The target was a bacterial aminoacrylate peracid reductase.

Target sequence: MIQRFEVGSRFSEMAVYNGVAYLAGQVPLDENADIYTQTQQTLAEIDKWLEKANTDKSKILMATVYLRDMTDYAEMNRAWDEWVAENNAPPRAAVEAKLANPNWKVEIVVTAAI

Starting nanobody sequence: EVQLLESGGGLVQPGGSLRLSCAASGFTISDDQISWVRQAPGKGPEWVSGIVGRGGYTYYADSVKGRFTISRDNSKNTLYLQMNSLRAEDTAVYYCAKYTDPREPDGKTYRGQGTLVTVSS

Backbone model:
Amino acid sequence: MIQRFEVGSRFSEMAVYNGVAYLAGQVPLDENADIYTQTQQTLAEIDKWLEKANTDKSKILMATVYLRDMTDYAEMNRAWDEWVAENNAPPRAAVEAKLANPNWKVEIVVTAAI
Amino acid sequence: EVQLLESGGGLVQPGGSLRLSCAASGFTISDDQISWVRQAPGKGPEWVSGIVGRGGYTYYADSVKGRFTISRDNSKNTLYLQMNSLRAEDTAVYYCAKYTDPREPDGKTYRGQGTLVTVSS
Repeated sequence: MIQRFEVGSRFSEMAVYNGVAYLAGQVPLDENADIYTQTQQTLAEIDKWLEKANTDKSKILMATVYLRDMTDYAEMNRAWDEWVAENNAPPRAAVEAKLANPNWKVEIVVTAAI
Repeated sequence: EVQLLESGGGLVQPGGSLRLSCAASGFTISDDQISWVRQAPGKGPEWVSGIVGRGGYTYYADSVKGRFTISRDNSKNTLYLQMNSLRAEDTAVYYCAKYTDPREPDGKTYRGQGTLVTVSS
């Protein structure tokens, strides 16, 4: 059975099936912040949703980072490296993409084991 | 309804310390991400620090790392910012902030009236 969290008319914040949590893409809270701060805020939202699923970032199975501009790669990684556990880094893709709000510099999608 | 009330601001010399408080109501601060944001005269808002979730994970802007410490008391639903080694550039109105979901069309930021911190020699 699929368990869904915060089901809106357009999307759910999270779905859980077969011991895996699937998070909606997380975006920055302050669209005017620089890429380092936007990434910190996005990762914090991921921490929040993982905690609500009774899991944490050490159990992320896959992370996809969408960057508005690849020139932000180093500063995004600086926030990421401070957040990620040194011995529990997840598989990750980082790619350039035009995002739904042009002021969002980053969006991050994760799945995690429970 | 969400309400946020900042306090603890004042006038302080460079190198000094202040502790800000934010009393929150209408939501549980440990279930969400809540932040300190500051706005210096004539400038746009600058995010300072955040704390998130029951685990209390903390995040800091570069400009304040090592000098400021965010914390909270969940039993009082209250957020704190301990500010040490204050500099003139820290002069600003400080707000605590809760953001609604920016992916929703009517996303908002909740803030209080703010508390003024003035750092001057």

All structures and binding outcomes were computational predictions rather than measurements.

The first trial changed aspartate 101 to isoleucine in the binder's CDR3, and predicted affinity declined from that of the starting design, the initial baseline. Asp101 had lain near the like charge of target Glu13, whereas isoleucine rested against target Glu6 and Trp49. The loop gained polar contacts elsewhere, but binder Pro102 left target Leu29 and binder Arg103 lost its hydrogen bond to the backbone of target Gly25. This rearrangement may have cost more than relieving the repulsion saved.

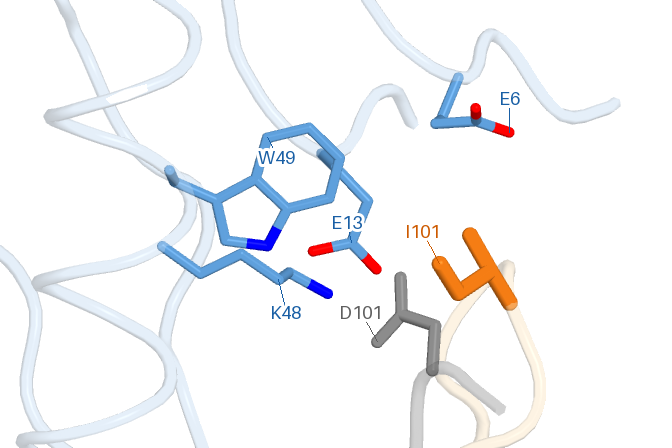
Aspartate 101 to isoleucine near target Glu6, Glu13 and Trp49, with the old binder laid onto the new pose (old side chain gray, new orange, target residues blue). Here and below, any dashes link polar atoms that lie close in one sampled model; the description keeps to bonds found in a majority of the models.

Versus the baseline, a variant changing glycine 53 to tyrosine in CDR2 was predicted to bind far worse. Gly53 had only grazed target Glu51, and the variant could not be placed reliably on the target. The loop may have depended on the small size or backbone freedom of glycine.

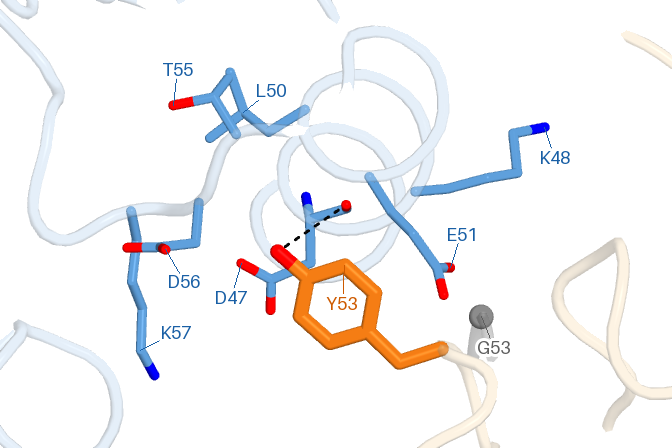
Glycine 53 to tyrosine, with target residues including Asp47, Lys48 and Glu51.

The binder with serine 30 changed to histidine in CDR1 underperformed the baseline in the prediction. Serine had brushed target Glu51, while histidine made no consistent contact. So marginal a difference did not readily explain the decline.

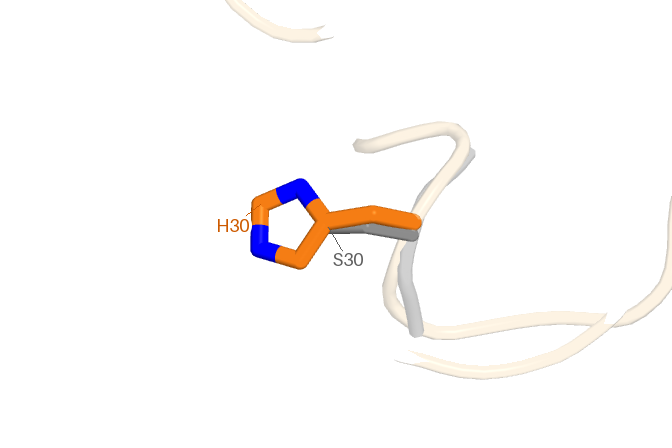
Serine 30 to histidine, with no target residue close enough to be drawn.

Computationally, the binder carrying the CDR3 mutation arginine 103 to isoleucine bound less favorably than the baseline. Isoleucine preserved the packing against target Phe11, Val27 and Trp104, but lost the salt bridge to target Glu13 and the hydrogen bond to the target's Gly25 backbone. The site appeared to reward both parts of arginine: an aliphatic stem for the hydrophobic patch and a charged tip for the polar groups beside it.

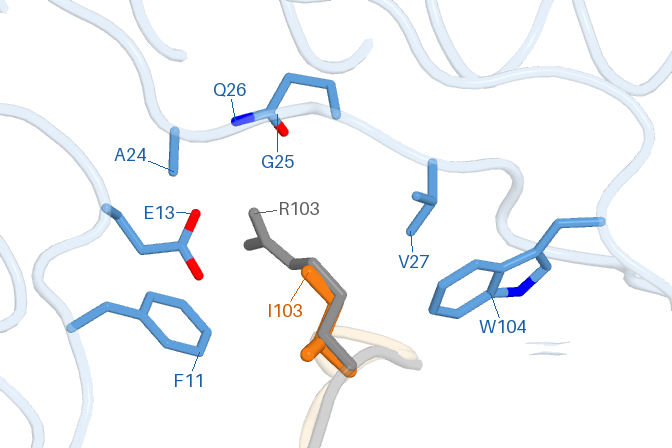
Arginine 103 to isoleucine among target Phe11, Glu13, Gly25, Val27 and Trp104.

Glycine 53 to aspartate was evaluated next, and its predicted effect on binding was strongly unfavorable. In place of a complex with Gly53 lying lightly against target Glu51, no dependable arrangement emerged. Aspartate is much smaller than tyrosine, so the difficulty at this position was probably not confined to bulky rings.

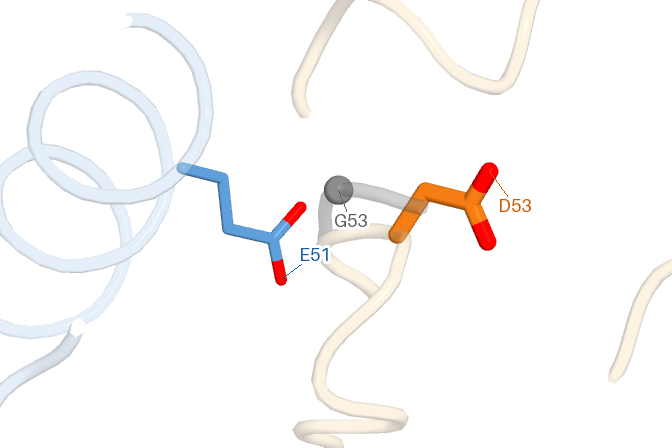
Glycine 53 to aspartate beside target Glu51.

For arginine 54 to lysine in CDR2, combined with tyrosine 99 to asparagine in CDR3, predicted affinity fell below the baseline. Lys54 still lay against target Glu51 and bonded to it through its own backbone, but lacked arginine's hydrogen bond to that residue's backbone. Asn99 retained contact with target Leu29 but not Asp30. Either loss could have been responsible.

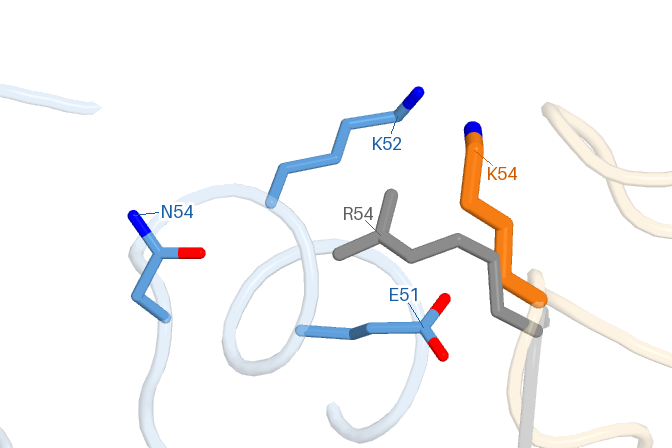
Arginine 54 to lysine near target Glu51, Lys52 and Asn54.

Relative to the baseline, isoleucine 29 to leucine in CDR1 together with glycine 55 to arginine in CDR2 gave better predicted binding. Neither residue at position 29 engaged the target consistently. Arg55 kept glycine's backbone hydrogen bond to target Glu51, packed against that residue, and formed salt bridges with both it and target Asp56. Binder Tyr57 also gained contact with target Lys57. A positive charge beside two carboxylates offered a plausible explanation, although the mutations were not tested separately. Both were carried forward.

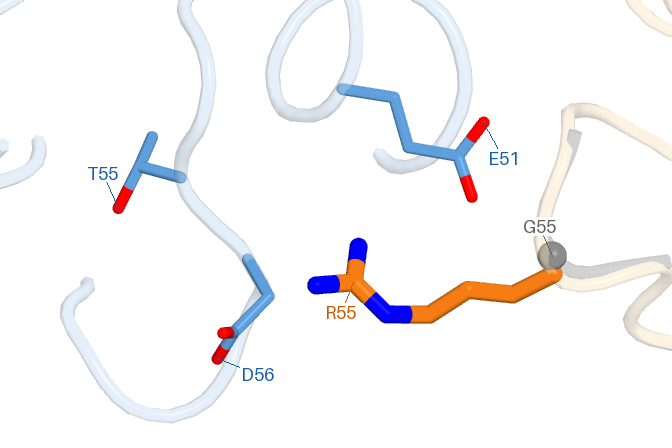
Glycine 55 to arginine with target Glu51, Thr55 and Asp56.

The binder with arginine 55 changed to glutamine and aspartate 101 to phenylalanine was predicted to underperform this new baseline. Gln55 kept only the backbone hydrogen bond to target Glu51, and binder Tyr57 parted from target Lys57. Phe101 settled against target Glu6, Glu13 and Trp49. The lost salt bridges may have mattered, but a hydrophobic residue at position 101 had already fared poorly alone, so the cause remained ambiguous.

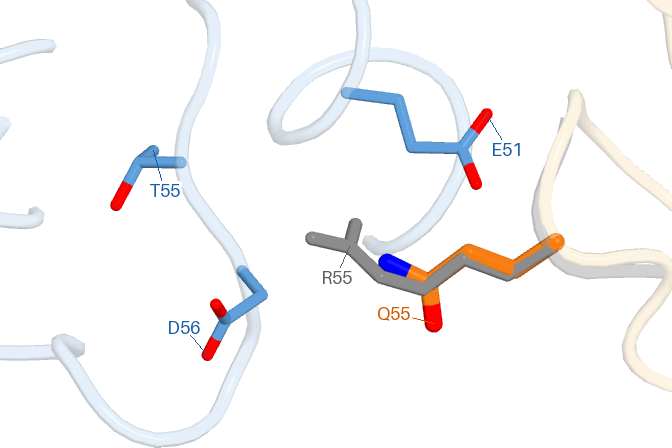
Arginine 55 to glutamine with target Glu51, Thr55 and Asp56.

In the computation, the binder carrying threonine 109 to valine in CDR3 bound more favorably than the baseline, and the mutation was retained. Neither residue had a persistent contact with the target, so the contacts did not explain the gain. Replacing a hydroxyl with a methyl group might have influenced the loop's own conformation.

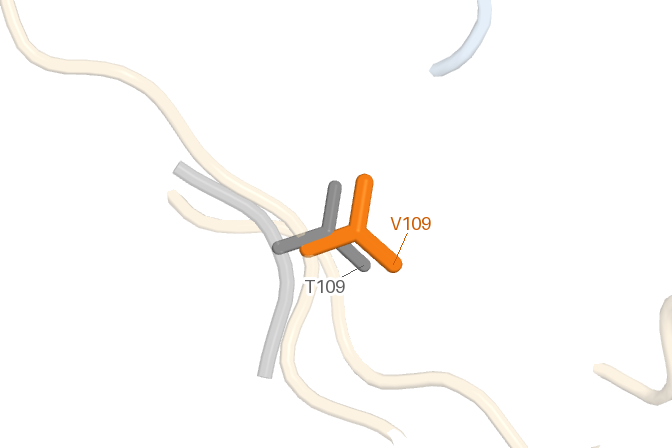
Threonine 109 to valine, with no target residue close enough to be drawn.

Glycine 53 to leucine and tyrosine 57 to serine were evaluated together, and the prediction was strongly unfavorable. In the baseline these CDR2 residues had skimmed target Glu51 and leaned on target Asp47, respectively; the variant had no reliable binding geometry. The result agreed with the earlier sensitivity of Gly53, though removing the aromatic ring could also have contributed.

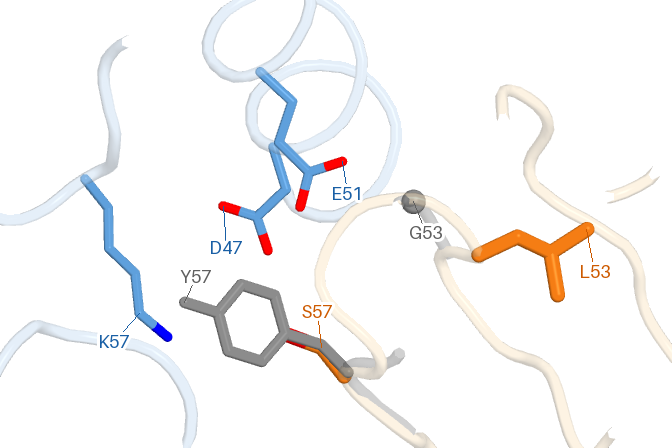
Tyrosine 57 to serine and glycine 53 to leucine, laid onto the earlier design's pose, near target Asp47, Glu51 and Lys57.

With tyrosine 59 changed to arginine in CDR2, predicted affinity dropped far below the baseline. Tyrosine had packed against target Gln40, Ala44 and Trp83 and hydrogen-bonded to target Asp47. Although arginine could in principle pair with that aspartate, no credible complex was obtained. This helical surface seemed to suit an aromatic ring better than a flexible, charged chain.

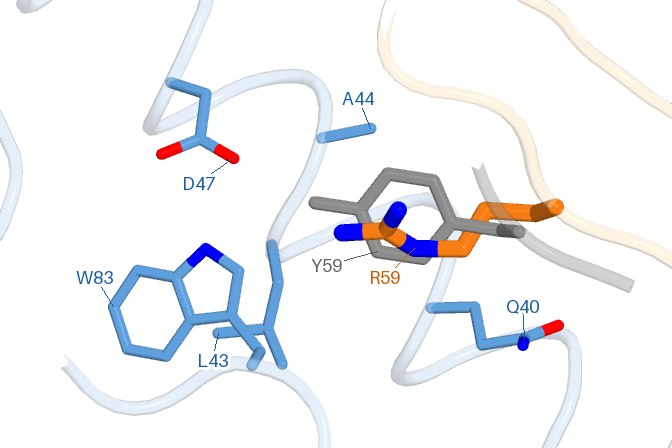
Tyrosine 59 to arginine among target Gln40, Ala44, Asp47 and Trp83.

Versus the baseline, arginine 54 to glutamate was predicted to bind about equally well, and it was not adopted. Glu54 kept its packing and its own backbone hydrogen bond with target Glu51, losing the bond to that residue's backbone. Meanwhile, binder Arg55 exchanged its salt bridge with target Asp56 for a hydrogen bond to the backbone of target Thr55. Tolerance of the reversal suggested that positive charge at position 54 was dispensable in this design.

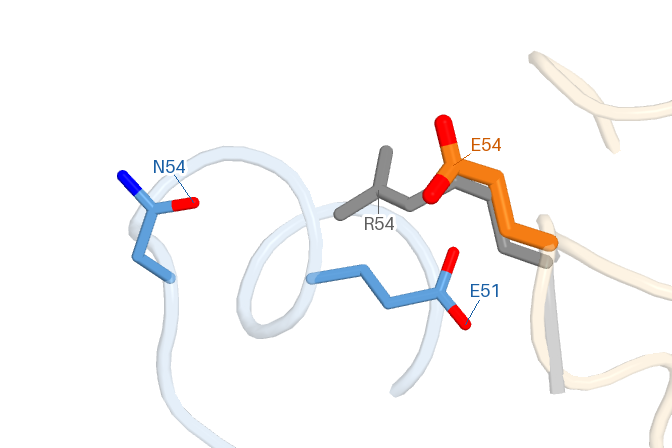
Arginine 54 to glutamate near target Glu51 and Asn54.

The binder with arginine 55 changed to serine and tyrosine 59 to tryptophan was predicted to outbind the baseline. Ser55 gave up arginine's salt bridges and packing, but hydrogen-bonded to target Glu51 through both backbone and side chain. Trp59 lay along target Thr37, Gln40 and Gln41, leaving tyrosine's other partners behind. Binder Trp47, in the framework, moved off target Thr37 and onto target Leu29 and Asp30, forming a backbone hydrogen bond with the latter. The pair thus appeared to reseat the binder, and both mutations entered the baseline.

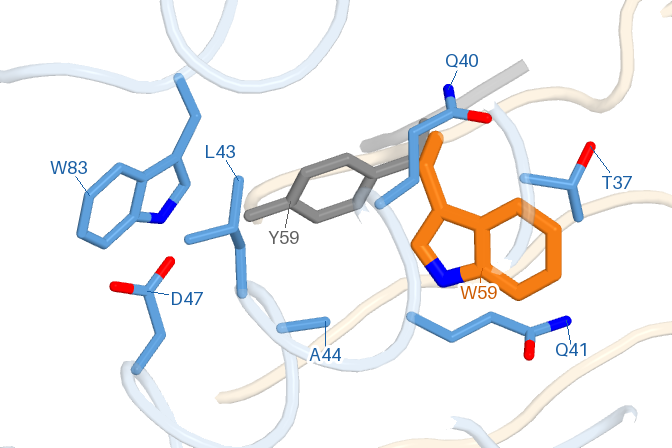
Tyrosine 59 to tryptophan, with target residues including Thr37, Gln40, Gln41 and Trp83.

Computationally, the binder carrying valine 52 to tyrosine in CDR2 and arginine 103 to phenylalanine bound far less favorably than the baseline, with no trustworthy placement. Val52 had fitted against target Ala44 and Lys48, where tyrosine may have been too large. Phenylalanine, like isoleucine before it, could not supply arginine's polar bonds to target Glu13 and Gly25. Their separate contributions were unresolved.

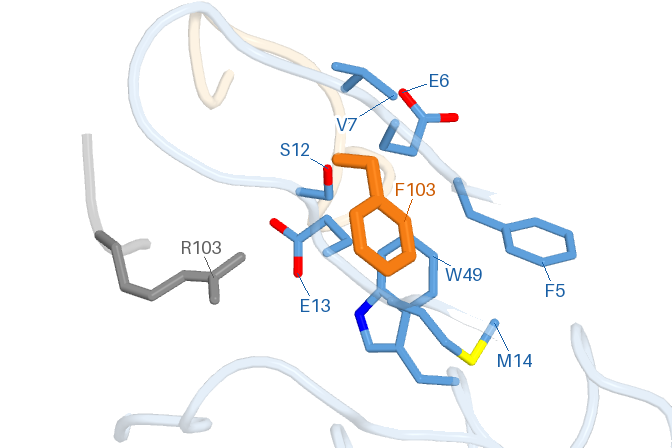
Arginine 103 to phenylalanine, laid onto the earlier design's pose, with target residues including Glu6, Glu13 and Trp49.

Serine 55 to arginine was then assessed alone, and its computed effect was strongly unfavorable. Arginine packed against target Glu51 and regained the salt bridge to target Asp56, but serine's side-chain hydrogen bond to Glu51 was gone, with no salt bridge there to replace it. Binder Trp47 returned to target Thr37 and Gln41 and lost its backbone bond to target Asp30, while binder Tyr57 traded target Trp83 for Asp47. Serine therefore mattered in the presence of Trp59, perhaps because a short side chain accommodated the new seating. Arginine had been part of an improvement alongside Tyr59, so its value seemed to depend on context.

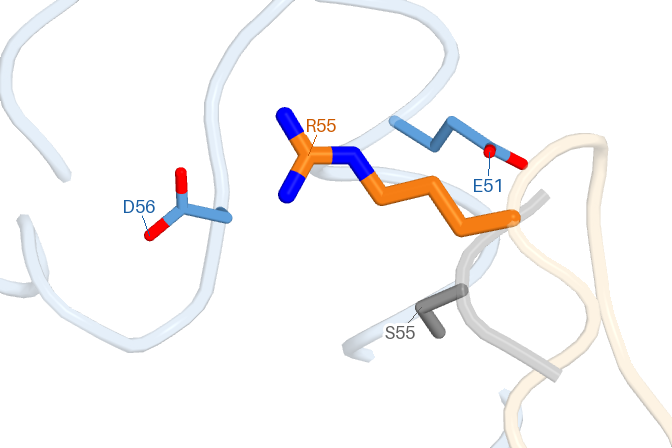
Serine 55 to arginine beside target Glu51 and Asp56.

For glutamine 33 to arginine in CDR1, predicted affinity declined steeply from the baseline. Gln33 had nestled against target Leu29 and Ala44 and hydrogen-bonded to target Glu45, whereas the variant yielded no well-defined complex. The nearby negative charge might have suited arginine, but there was probably too little room for the longer side chain.

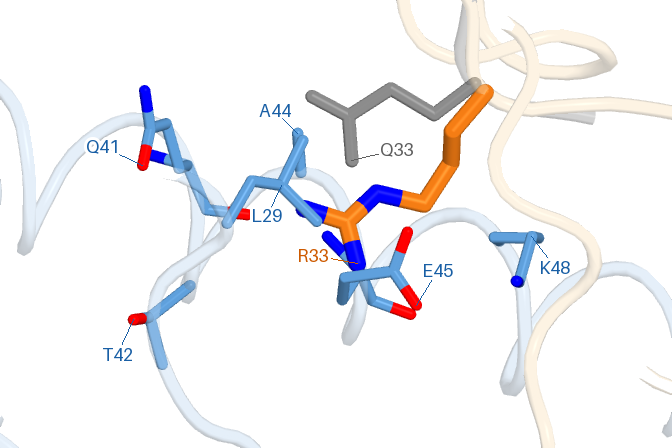
Glutamine 33 to arginine, laid onto the earlier design's pose, near target Leu29, Ala44, Glu45 and Lys48.

Against the baseline, aspartate 32 to tyrosine in CDR1 together with tyrosine 57 to valine was predicted to bind far worse. Asp32 had formed a salt bridge with target Lys48, and Tyr57 had rested on target Ala44 and Trp83. The variant's position on the target was uncertain, and removal of the charge, the ring or both could have accounted for the result.

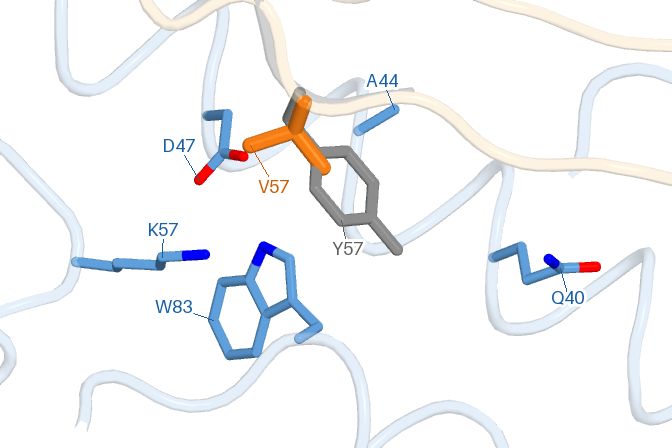
Tyrosine 57 to valine, laid onto the earlier design's pose, near target Ala44, Asp47 and Trp83.

The binder with glycine 53 changed to tyrosine and aspartate 101 to serine fell short of the baseline in predicted binding. Ser101 replaced the like-charge approach to target Glu13 with a hydrogen bond, while Tyr53 lost glycine's faint contact with target Glu51 and found no stable partner. Binder Gln33 left target Leu29, and binder Val52 shifted from target Lys48 to Asp47. Disturbance around position 53 may have outweighed a useful serine, but Ser101 was never tested alone.

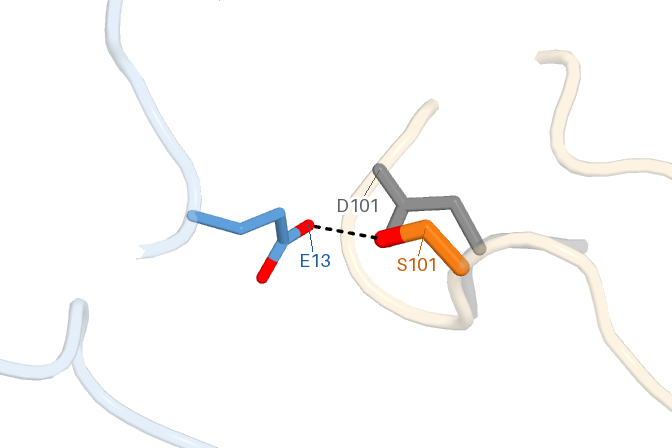
Aspartate 101 to serine beside target Glu13.

The best design overall was the baseline established in the thirteenth trial. Its net mutations were isoleucine 29 to leucine, glycine 55 to serine, tyrosine 59 to tryptophan and threonine 109 to valine. It was predicted to bind far better than the starting design, through a confidently modelled interface.

Final sequence: EVQLLESGGGLVQPGGSLRLSCAASGFTLSDDQISWVRQAPGKGPEWVSGIVGRSGYTWYADSVKGRFTISRDNSKNTLYLQMNSLRAEDTAVYYCAKYTDPREPDGKVYRGQGTLVTVSS

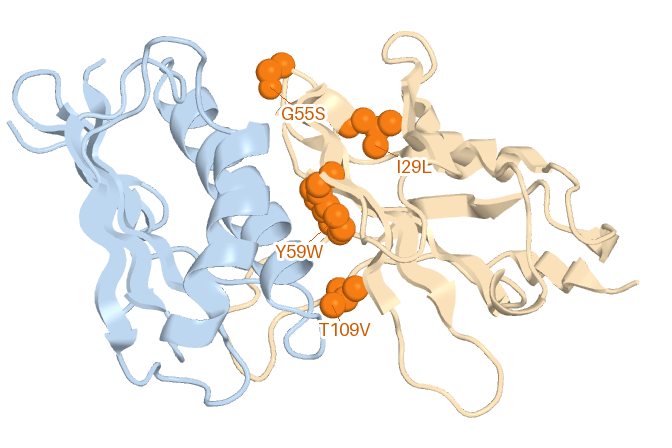
The whole final complex, with the target pale blue, the binder pale orange and side chains that differ from the start as orange spheres.

Taken together, the predictions favored a binder that laid aromatic side chains along the target's helical face, with Trp59 on target Thr37, Gln40 and Gln41, and Tyr57 on target Ala44 and Trp83. Alongside Trp59, they preferred a small hydrogen-bonding serine at binder position 55, facing target Glu51. In CDR3 they favored Arg103, which combined hydrophobic packing with polar bonds to target Glu13 and Gly25, and in CDR1 the neutral Gln33, bonded to target Glu45. The best design also kept acidic Asp32 and compact Val52 against target Lys48, and Tyr99 on target Leu29, though these, like Tyr57, were changed only in paired mutations. Its framework added contacts that no mutation probed, including those of Trp47 and salt bridges from Asp62 and Lys65 to target Arg78 and Glu82, respectively. Outside the contact surface, valine was preferred to threonine at binder position 109.

The predictions disfavored every variant that replaced binder Gly53 or put a hydrophobic residue at position 101 or 103, as well as histidine at position 30. They also weighed heavily against arginine at positions 33 and 59, and at 55 once Trp59 was present. An acidic target residue lay near each of those sites, which suggested that fit to this surface counted for more than an opposite charge alone.